# Nanobody changes at the surface of a bacterial nuclear transport factor 2 family protein

Target, a bacterial nuclear transport factor 2 family protein: MMQSNKEIAVSFLKDVSSGNVFEAYEKYASIEFKHHNLYYKGDLISLRNGMYESQQNFPHKILEVKQIIAEGDTVMTHSHVKLKQDDLGFILAHIFKIKDGKIIELWDFGQVIIENSPNENGPF

Starting nanobody: QVQLQESGGGSVQAGGSLRLSCVASGSTSGIYKMDWYRQAPGKQRELVAGITSDGSINYGDFVKGRFTISRDNAKNTVYLQMDSLKPEDTAVYYCAALVVLRAFADRWYWGHGTQVTVSS

Predicted complex (target, then binder):
Amino acid sequence: MMQSNKEIAVSFLKDVSSGNVFEAYEKYASIEFKHHNLYYKGDLISLRNGMYESQQNFPHKILEVKQIIAEGDTVMTHSHVKLKQDDLGFILAHIFKIKDGKIIELWDFGQVIIENSPNENGPF
Amino acid sequence: QVQLQESGGGSVQAGGSLRLSCVASGSTSGIYKMDWYRQAPGKQRELVAGITSDGSINYGDFVKGRFTISRDNAKNTVYLQMDSLKPEDTAVYYCAALVVLRAFADRWYWGHGTQVTVSS
């Protein structure tokens, strides 16, 4: 069954957050993959290794995709990520460029969820 | 960047006690966990004790109640009280901190280590 670009993006995020990091990159990332996470070198191997190490540090991450929009080759996801069950967590957005069923480029950005926010609407 | 400075190492007779300290400096707000590891010559580095930002504590199996980890958040300092020391505890002891920078960016930082030598 052929996966849509939306399905590819969500599957990638679920796999990297659930302990299947090497498998996620093998299945969904192009060999020409590049990324814009500013805490790592911009190549596939650097981010994959960083995500793998993070999964070892936090093996029980919870990732919930709240919204997803796609147009052409671009997918944007809006997610709640917790490093463990009791965390407030993070608001996290990813932008994927996908060609021929493979992710070729990835951006990420977001906010740390704070206690006692003045915003009555909350993070989601 | 987080910098870690260990102190309190030295030489002690078997059965004695030492207290190690590790002070964190720099961008410390993201510290999730601080650990003590040790490495004896020719052996792999092994976990001694760890404490998370929410106060959860874990120990390596060999500790068997002889060591106690604690922290002083106001000083960004973690302590390792080592009692009933044995020659087998001789090693370099390293402080390590797991810093969460954001959801998919976390990093371990390591101190330079402090030598503990236990004489029989």

The target's site comprised helix residues such as V16, M51, S54 and N57, strand residues including V81, F90, L92 and D108, and loops bearing Y39, F58 and K84. The nanobody engaged it mainly through CDR3, with CDR1 and CDR2 alongside. Numbering is sequential along each chain, rather than by an antibody scheme.

All structures and binding effects came from computation, not experiment. Each step was compared with the baseline, the best design up to that point. Changed positions always belong to the nanobody.

## CDR3 and the neighbouring CDR1

Step 1 changed L to S at position 98 and A to F at position 103. The leucine had rested against target N57 and F58, and the alanine against target V81, F90 and L92. The pair was predicted to be very harmful, and no reliable complex emerged. Lost nonpolar contact at 98 or a poorly fitting ring at 103 could have been responsible.

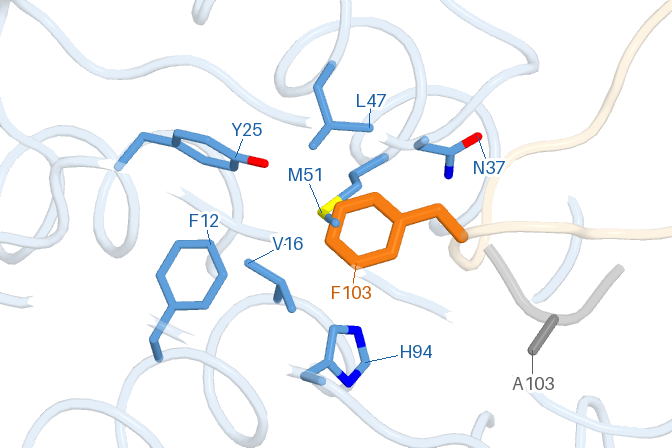
A to F at 103, overlaid on the earlier pose near target V16, M51 and H94, with the old side chain gray, the new one orange and target residues blue. In every panel, a dashed line is a polar contact in that particular model; only those that persist from model to model count as bonds in the text.

Step 2 changed Y to W at position 32, in CDR1, and A to W at position 103. The tyrosine had touched target F58, and the alanine target V81, F90 and L92. This combination was expected to enhance affinity and became the baseline. Nanobody W32 added target L83, K84 and D87, while W103 left F90 but reached S17, K61, L63 and H94. The larger rings probably buried more surface, although their separate contributions were unknown.

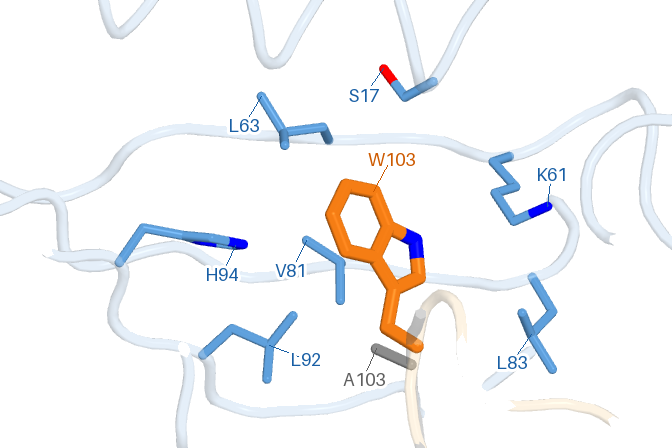
A to W at 103, with target S17, K61, L63, V81, L92 and H94.

## The central residues of CDR3

Step 3 changed F to V at position 104 and D to N at position 106. The phenylalanine had lain among target V16, M51, S54, Q55 and K61, and the aspartate had hydrogen-bonded to target S54 and N57. The predicted effect was strongly negative, with no dependable binding geometry. Valine may have underfilled the ring's space, or neutral asparagine may have made weaker hydrogen bonds.

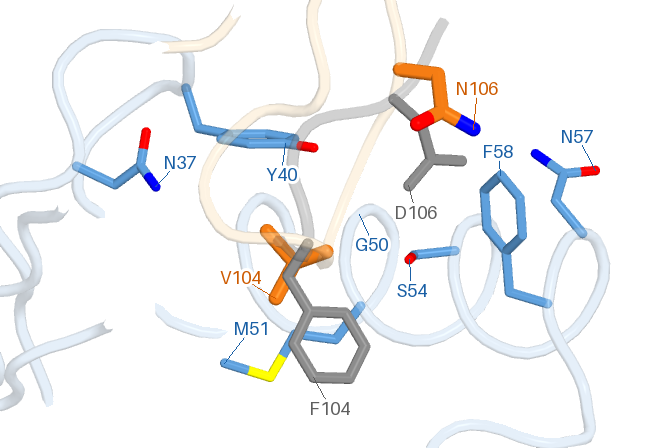
F to V at 104 and D to N at 106, near target M51, S54, N57 and F58.

In step 4, the changes were V to F at position 100 and R to L at position 102. The valine had contacted target F58, L83 and F90; the arginine had touched target Y39 and F90 and formed a salt bridge with target D108. The variant was a far poorer predicted binder and could not be placed confidently. Crowding at 100 was one possible cause, and leucine's shape at 102 another.

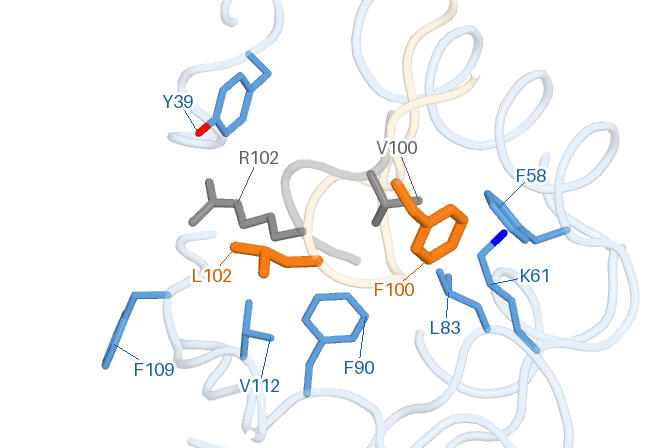
V to F at 100 and R to L at 102, overlaid on the earlier pose near target Y39, F58, L83 and F90.

Step 5 combined F to L at position 104, in the pocket by target V16 and M51, with R to Q at position 107, where arginine had hydrogen-bonded to the backbone of target Y39. These were expected to reduce affinity sharply, and the binding mode became uncertain. Both side chains were smaller, so either might have fallen short of its partners.

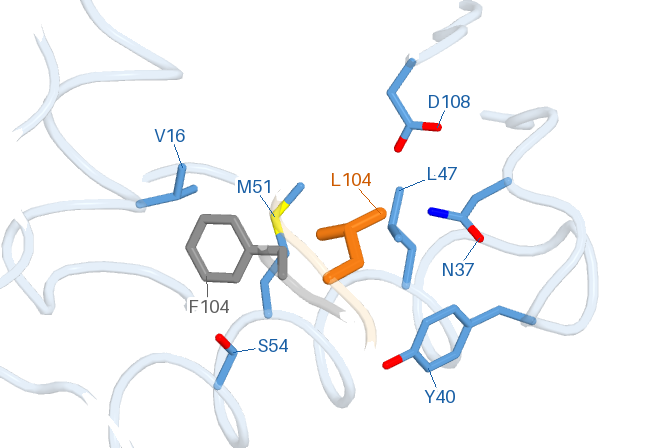
F to L at 104, near target V16, N37, M51 and S54.

## The CDR3 edge facing target Y39

Step 6 changed only L to Y at position 101, which had leaned on target Y39. It was predicted to be highly harmful, leaving no trustworthy arrangement to inspect. The existing contact offered no explanation.

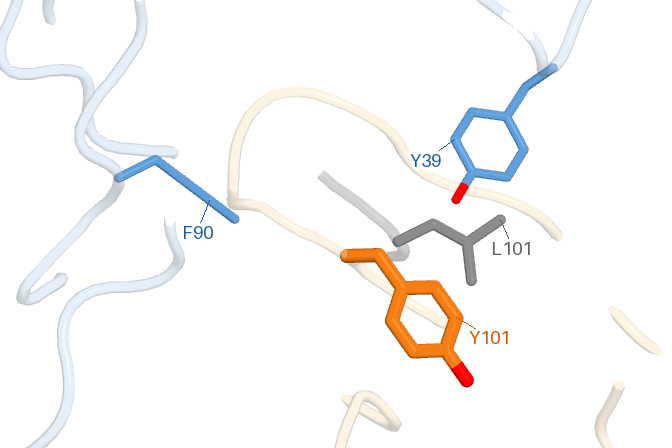
L to Y at 101, overlaid on the earlier pose beside target Y39 and F90.

Step 7 changed R to W at position 102, the salt-bridge partner of target D108. The predicted effect was very negative, and no convincing complex formed in the model. A broad, rigid ring may have fitted badly where a slender chain had passed target Y39 and F90.

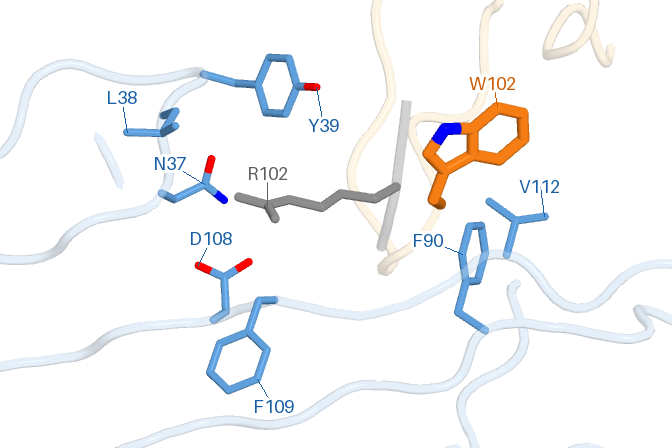
R to W at 102, overlaid on the earlier pose near target Y39, F90, D108 and F109.

Step 8 changed L to E at position 101, beside target Y39, and W to R at position 103, among target L63, V81 and L92. The result was a much poorer predicted binder whose placement was unresolved. Both changes put charge against largely nonpolar surfaces, which was probably costly.

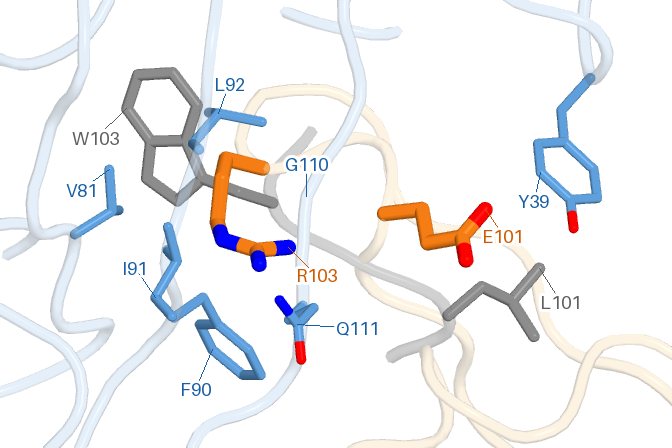
L to E at 101 and W to R at 103, near target Y39, V81, F90 and L92.

Step 9 paired R to I at position 102 with W to T at position 108. The arginine had bridged to target D108, and the tryptophan had hydrogen-bonded to target N57. A large reduction in affinity was expected, with no credible pose. Branched isoleucine may have fitted poorly, or threonine may have been too short to reach N57.

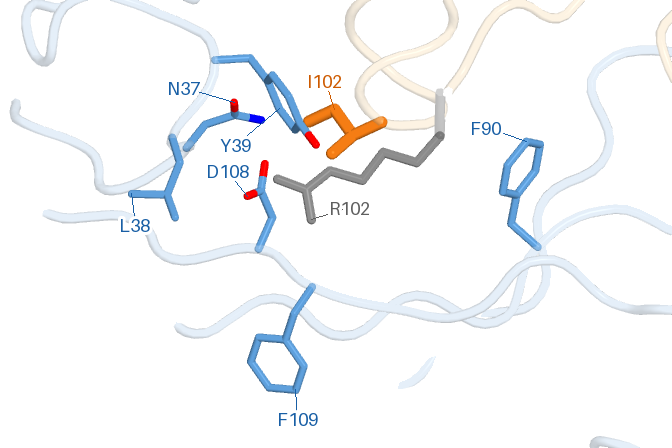
R to I at 102, near target Y39, F90, D108 and F109.

Step 10 changed R to M at position 102, next to target Y39 and D108, and W to P at position 103, whose ring had spanned target S17, L63 and L92. The pair was predicted to be helpful and was carried forward. Nanobody M102 lay against target Y39, D108 and F109, and P103 against target V81, F90 and L92, while nanobody F104 regained target L92. The salt bridge was therefore dispensable here. Methionine may have preserved arginine's unbranched reach and proline may have stiffened the loop, but neither was tested alone.

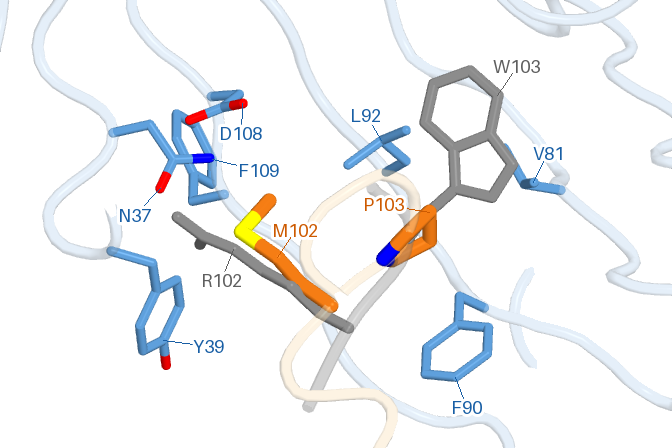
R to M at 102 and W to P at 103, with target Y39, V81, F90, L92, D108 and F109.

## The pocket by target M51 and its surroundings

Step 11 changed F to W at position 104, which now touched target V16, S17, M51, K61 and L92. This was predicted to be harmless but no real gain, so phenylalanine stayed. Tryptophan added contacts with target S54, L63 and V81 and a hydrogen bond to target Q55. The pocket apparently accepted a larger ring without rewarding it.

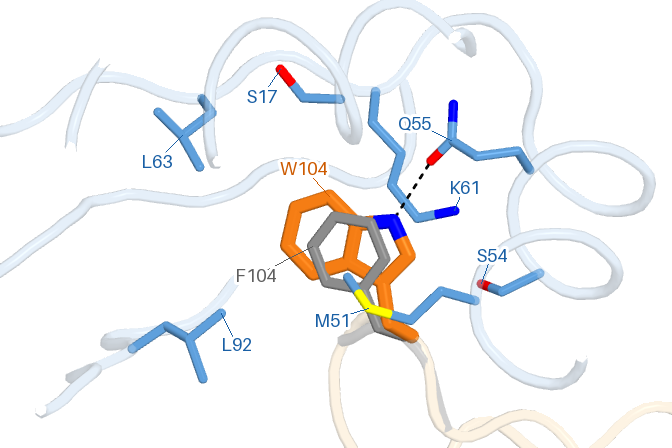
F to W at 104, with target S17, M51, Q55, L63 and L92.

Step 12 changed F to L at position 104, in the same pocket, this time alone. The variant was a far poorer predicted binder. Leucine touched only target L63 and L92, and its backbone lacked phenylalanine's hydrogen bond to target Y40. Together with the valine and tryptophan variants, this suggested a need for a large aromatic side chain.

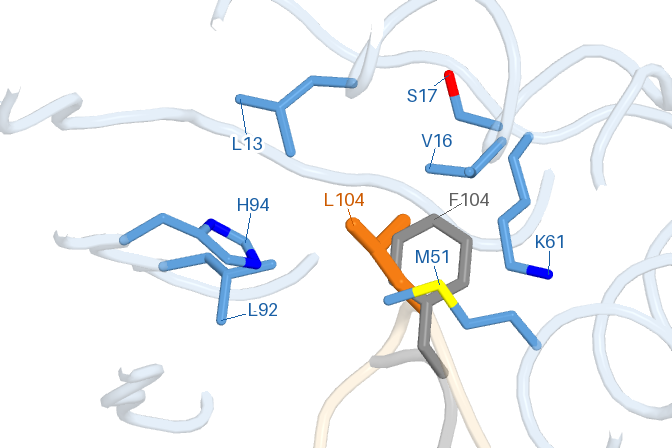
F to L at 104, near target V16, M51, K61 and L92.

Step 13 changed A to G at position 105, against target Y39 and Y40, and D to S at position 106, hydrogen-bonded to target S54 and N57. The predicted effect was severely negative, and the nanobody had no well-defined position. Glycine may have loosened the loop, or serine may have failed to replace the carboxylate's bonds.

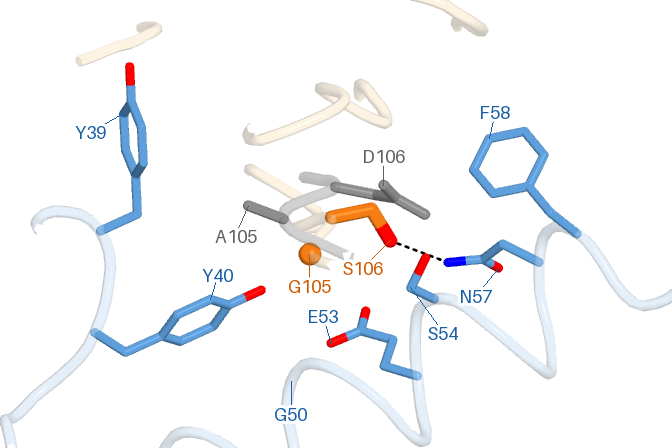
A to G at 105 and D to S at 106, near target Y39, Y40, S54 and N57.

Step 14 repeated L to Y at position 101, still beside target Y39 but now preceding nanobody M102 and P103. The change was expected to enhance affinity and entered the baseline. Tyrosine still touched only target Y39, while nanobody M102 gained target G110 and F104 gained target Q55. These small shifts hardly explained the reversal from step 6, but the effect evidently depended on the neighbouring residues.

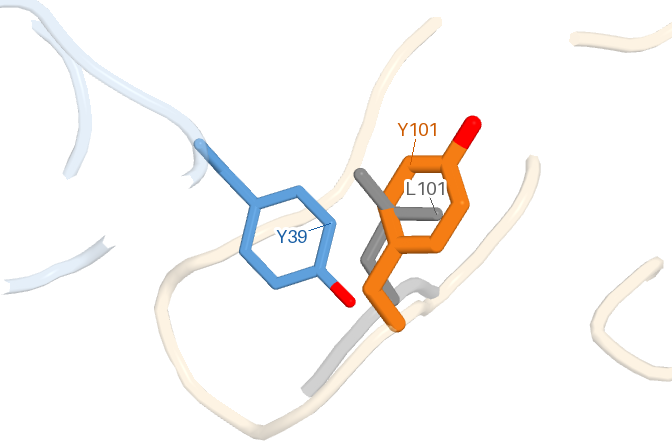
L to Y at 101, beside target Y39.

Step 15 changed D to L at position 106, where aspartate had bonded to target S54 and N57 and touched F58. It was predicted to be very harmful. Leucine stayed against all of these, and its backbone bonded to target Y40, but the side-chain hydrogen bonds disappeared, as did the bond from nanobody F104 to Y40. Nonpolar contact seemingly could not replace the carboxylate.

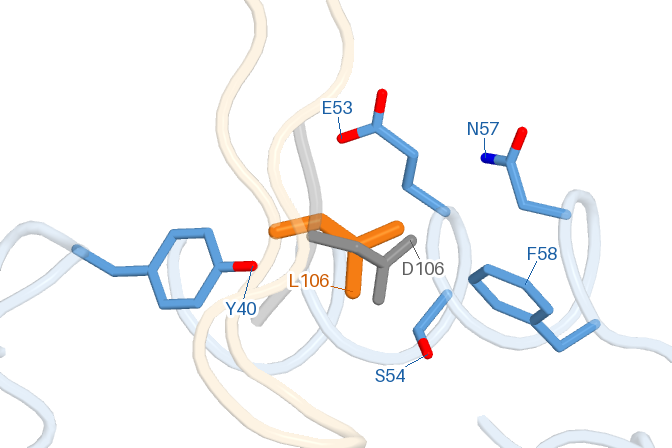
D to L at 106, with target Y40, S54, N57 and F58.

## The resulting interface

The best design came from step 14 and carried W32, Y101, M102 and P103. It was a far better predicted binder than the starting nanobody, with a confidently modelled interface.

Final nanobody: QVQLQESGGGSVQAGGSLRLSCVASGSTSGIWKMDWYRQAPGKQRELVAGITSDGSINYGDFVKGRFTISRDNAKNTVYLQMDSLKPEDTAVYYCAALVVYMPFADRWYWGHGTQVTVSS

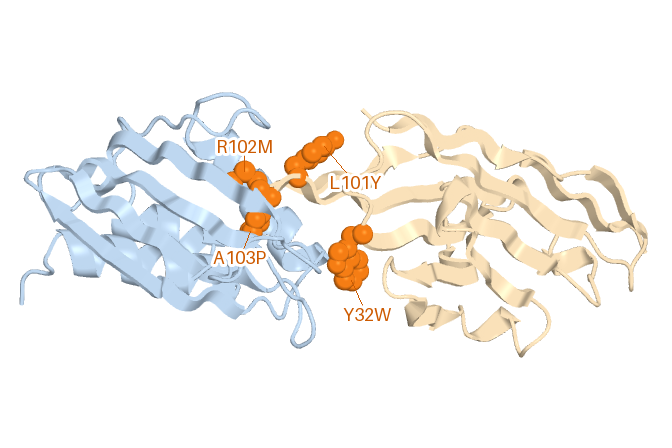
The whole final complex, with the target pale blue, the nanobody pale orange and side chains that differ from the start as orange spheres.

The predictions favored an aromatic residue, F or W, at nanobody position 104, in the pocket by target V16 and M51, and aspartate at 106, bonded to target S54 and N57. Leucine was strongly disfavored at both. Position 102 appeared to suit a long, unbranched chain, charged or not, against target Y39 and D108. Position 103 accepted nonpolar residues as different as A, W and P against target V81 and L92. Tyrosine at 101 was favored only alongside M102 and P103.

Around this core, nanobody W32, L98 and V100 covered target F58, nanobody D54 paired with target K84, and nanobody W108 bonded to target N57; none of these was probed alone. The predictions argued against shrinking 104, removing the carboxylate at 106 or placing tryptophan at 102 and, less certainly because those changes came in pairs, against branching at 102 or charge at 101 and 103.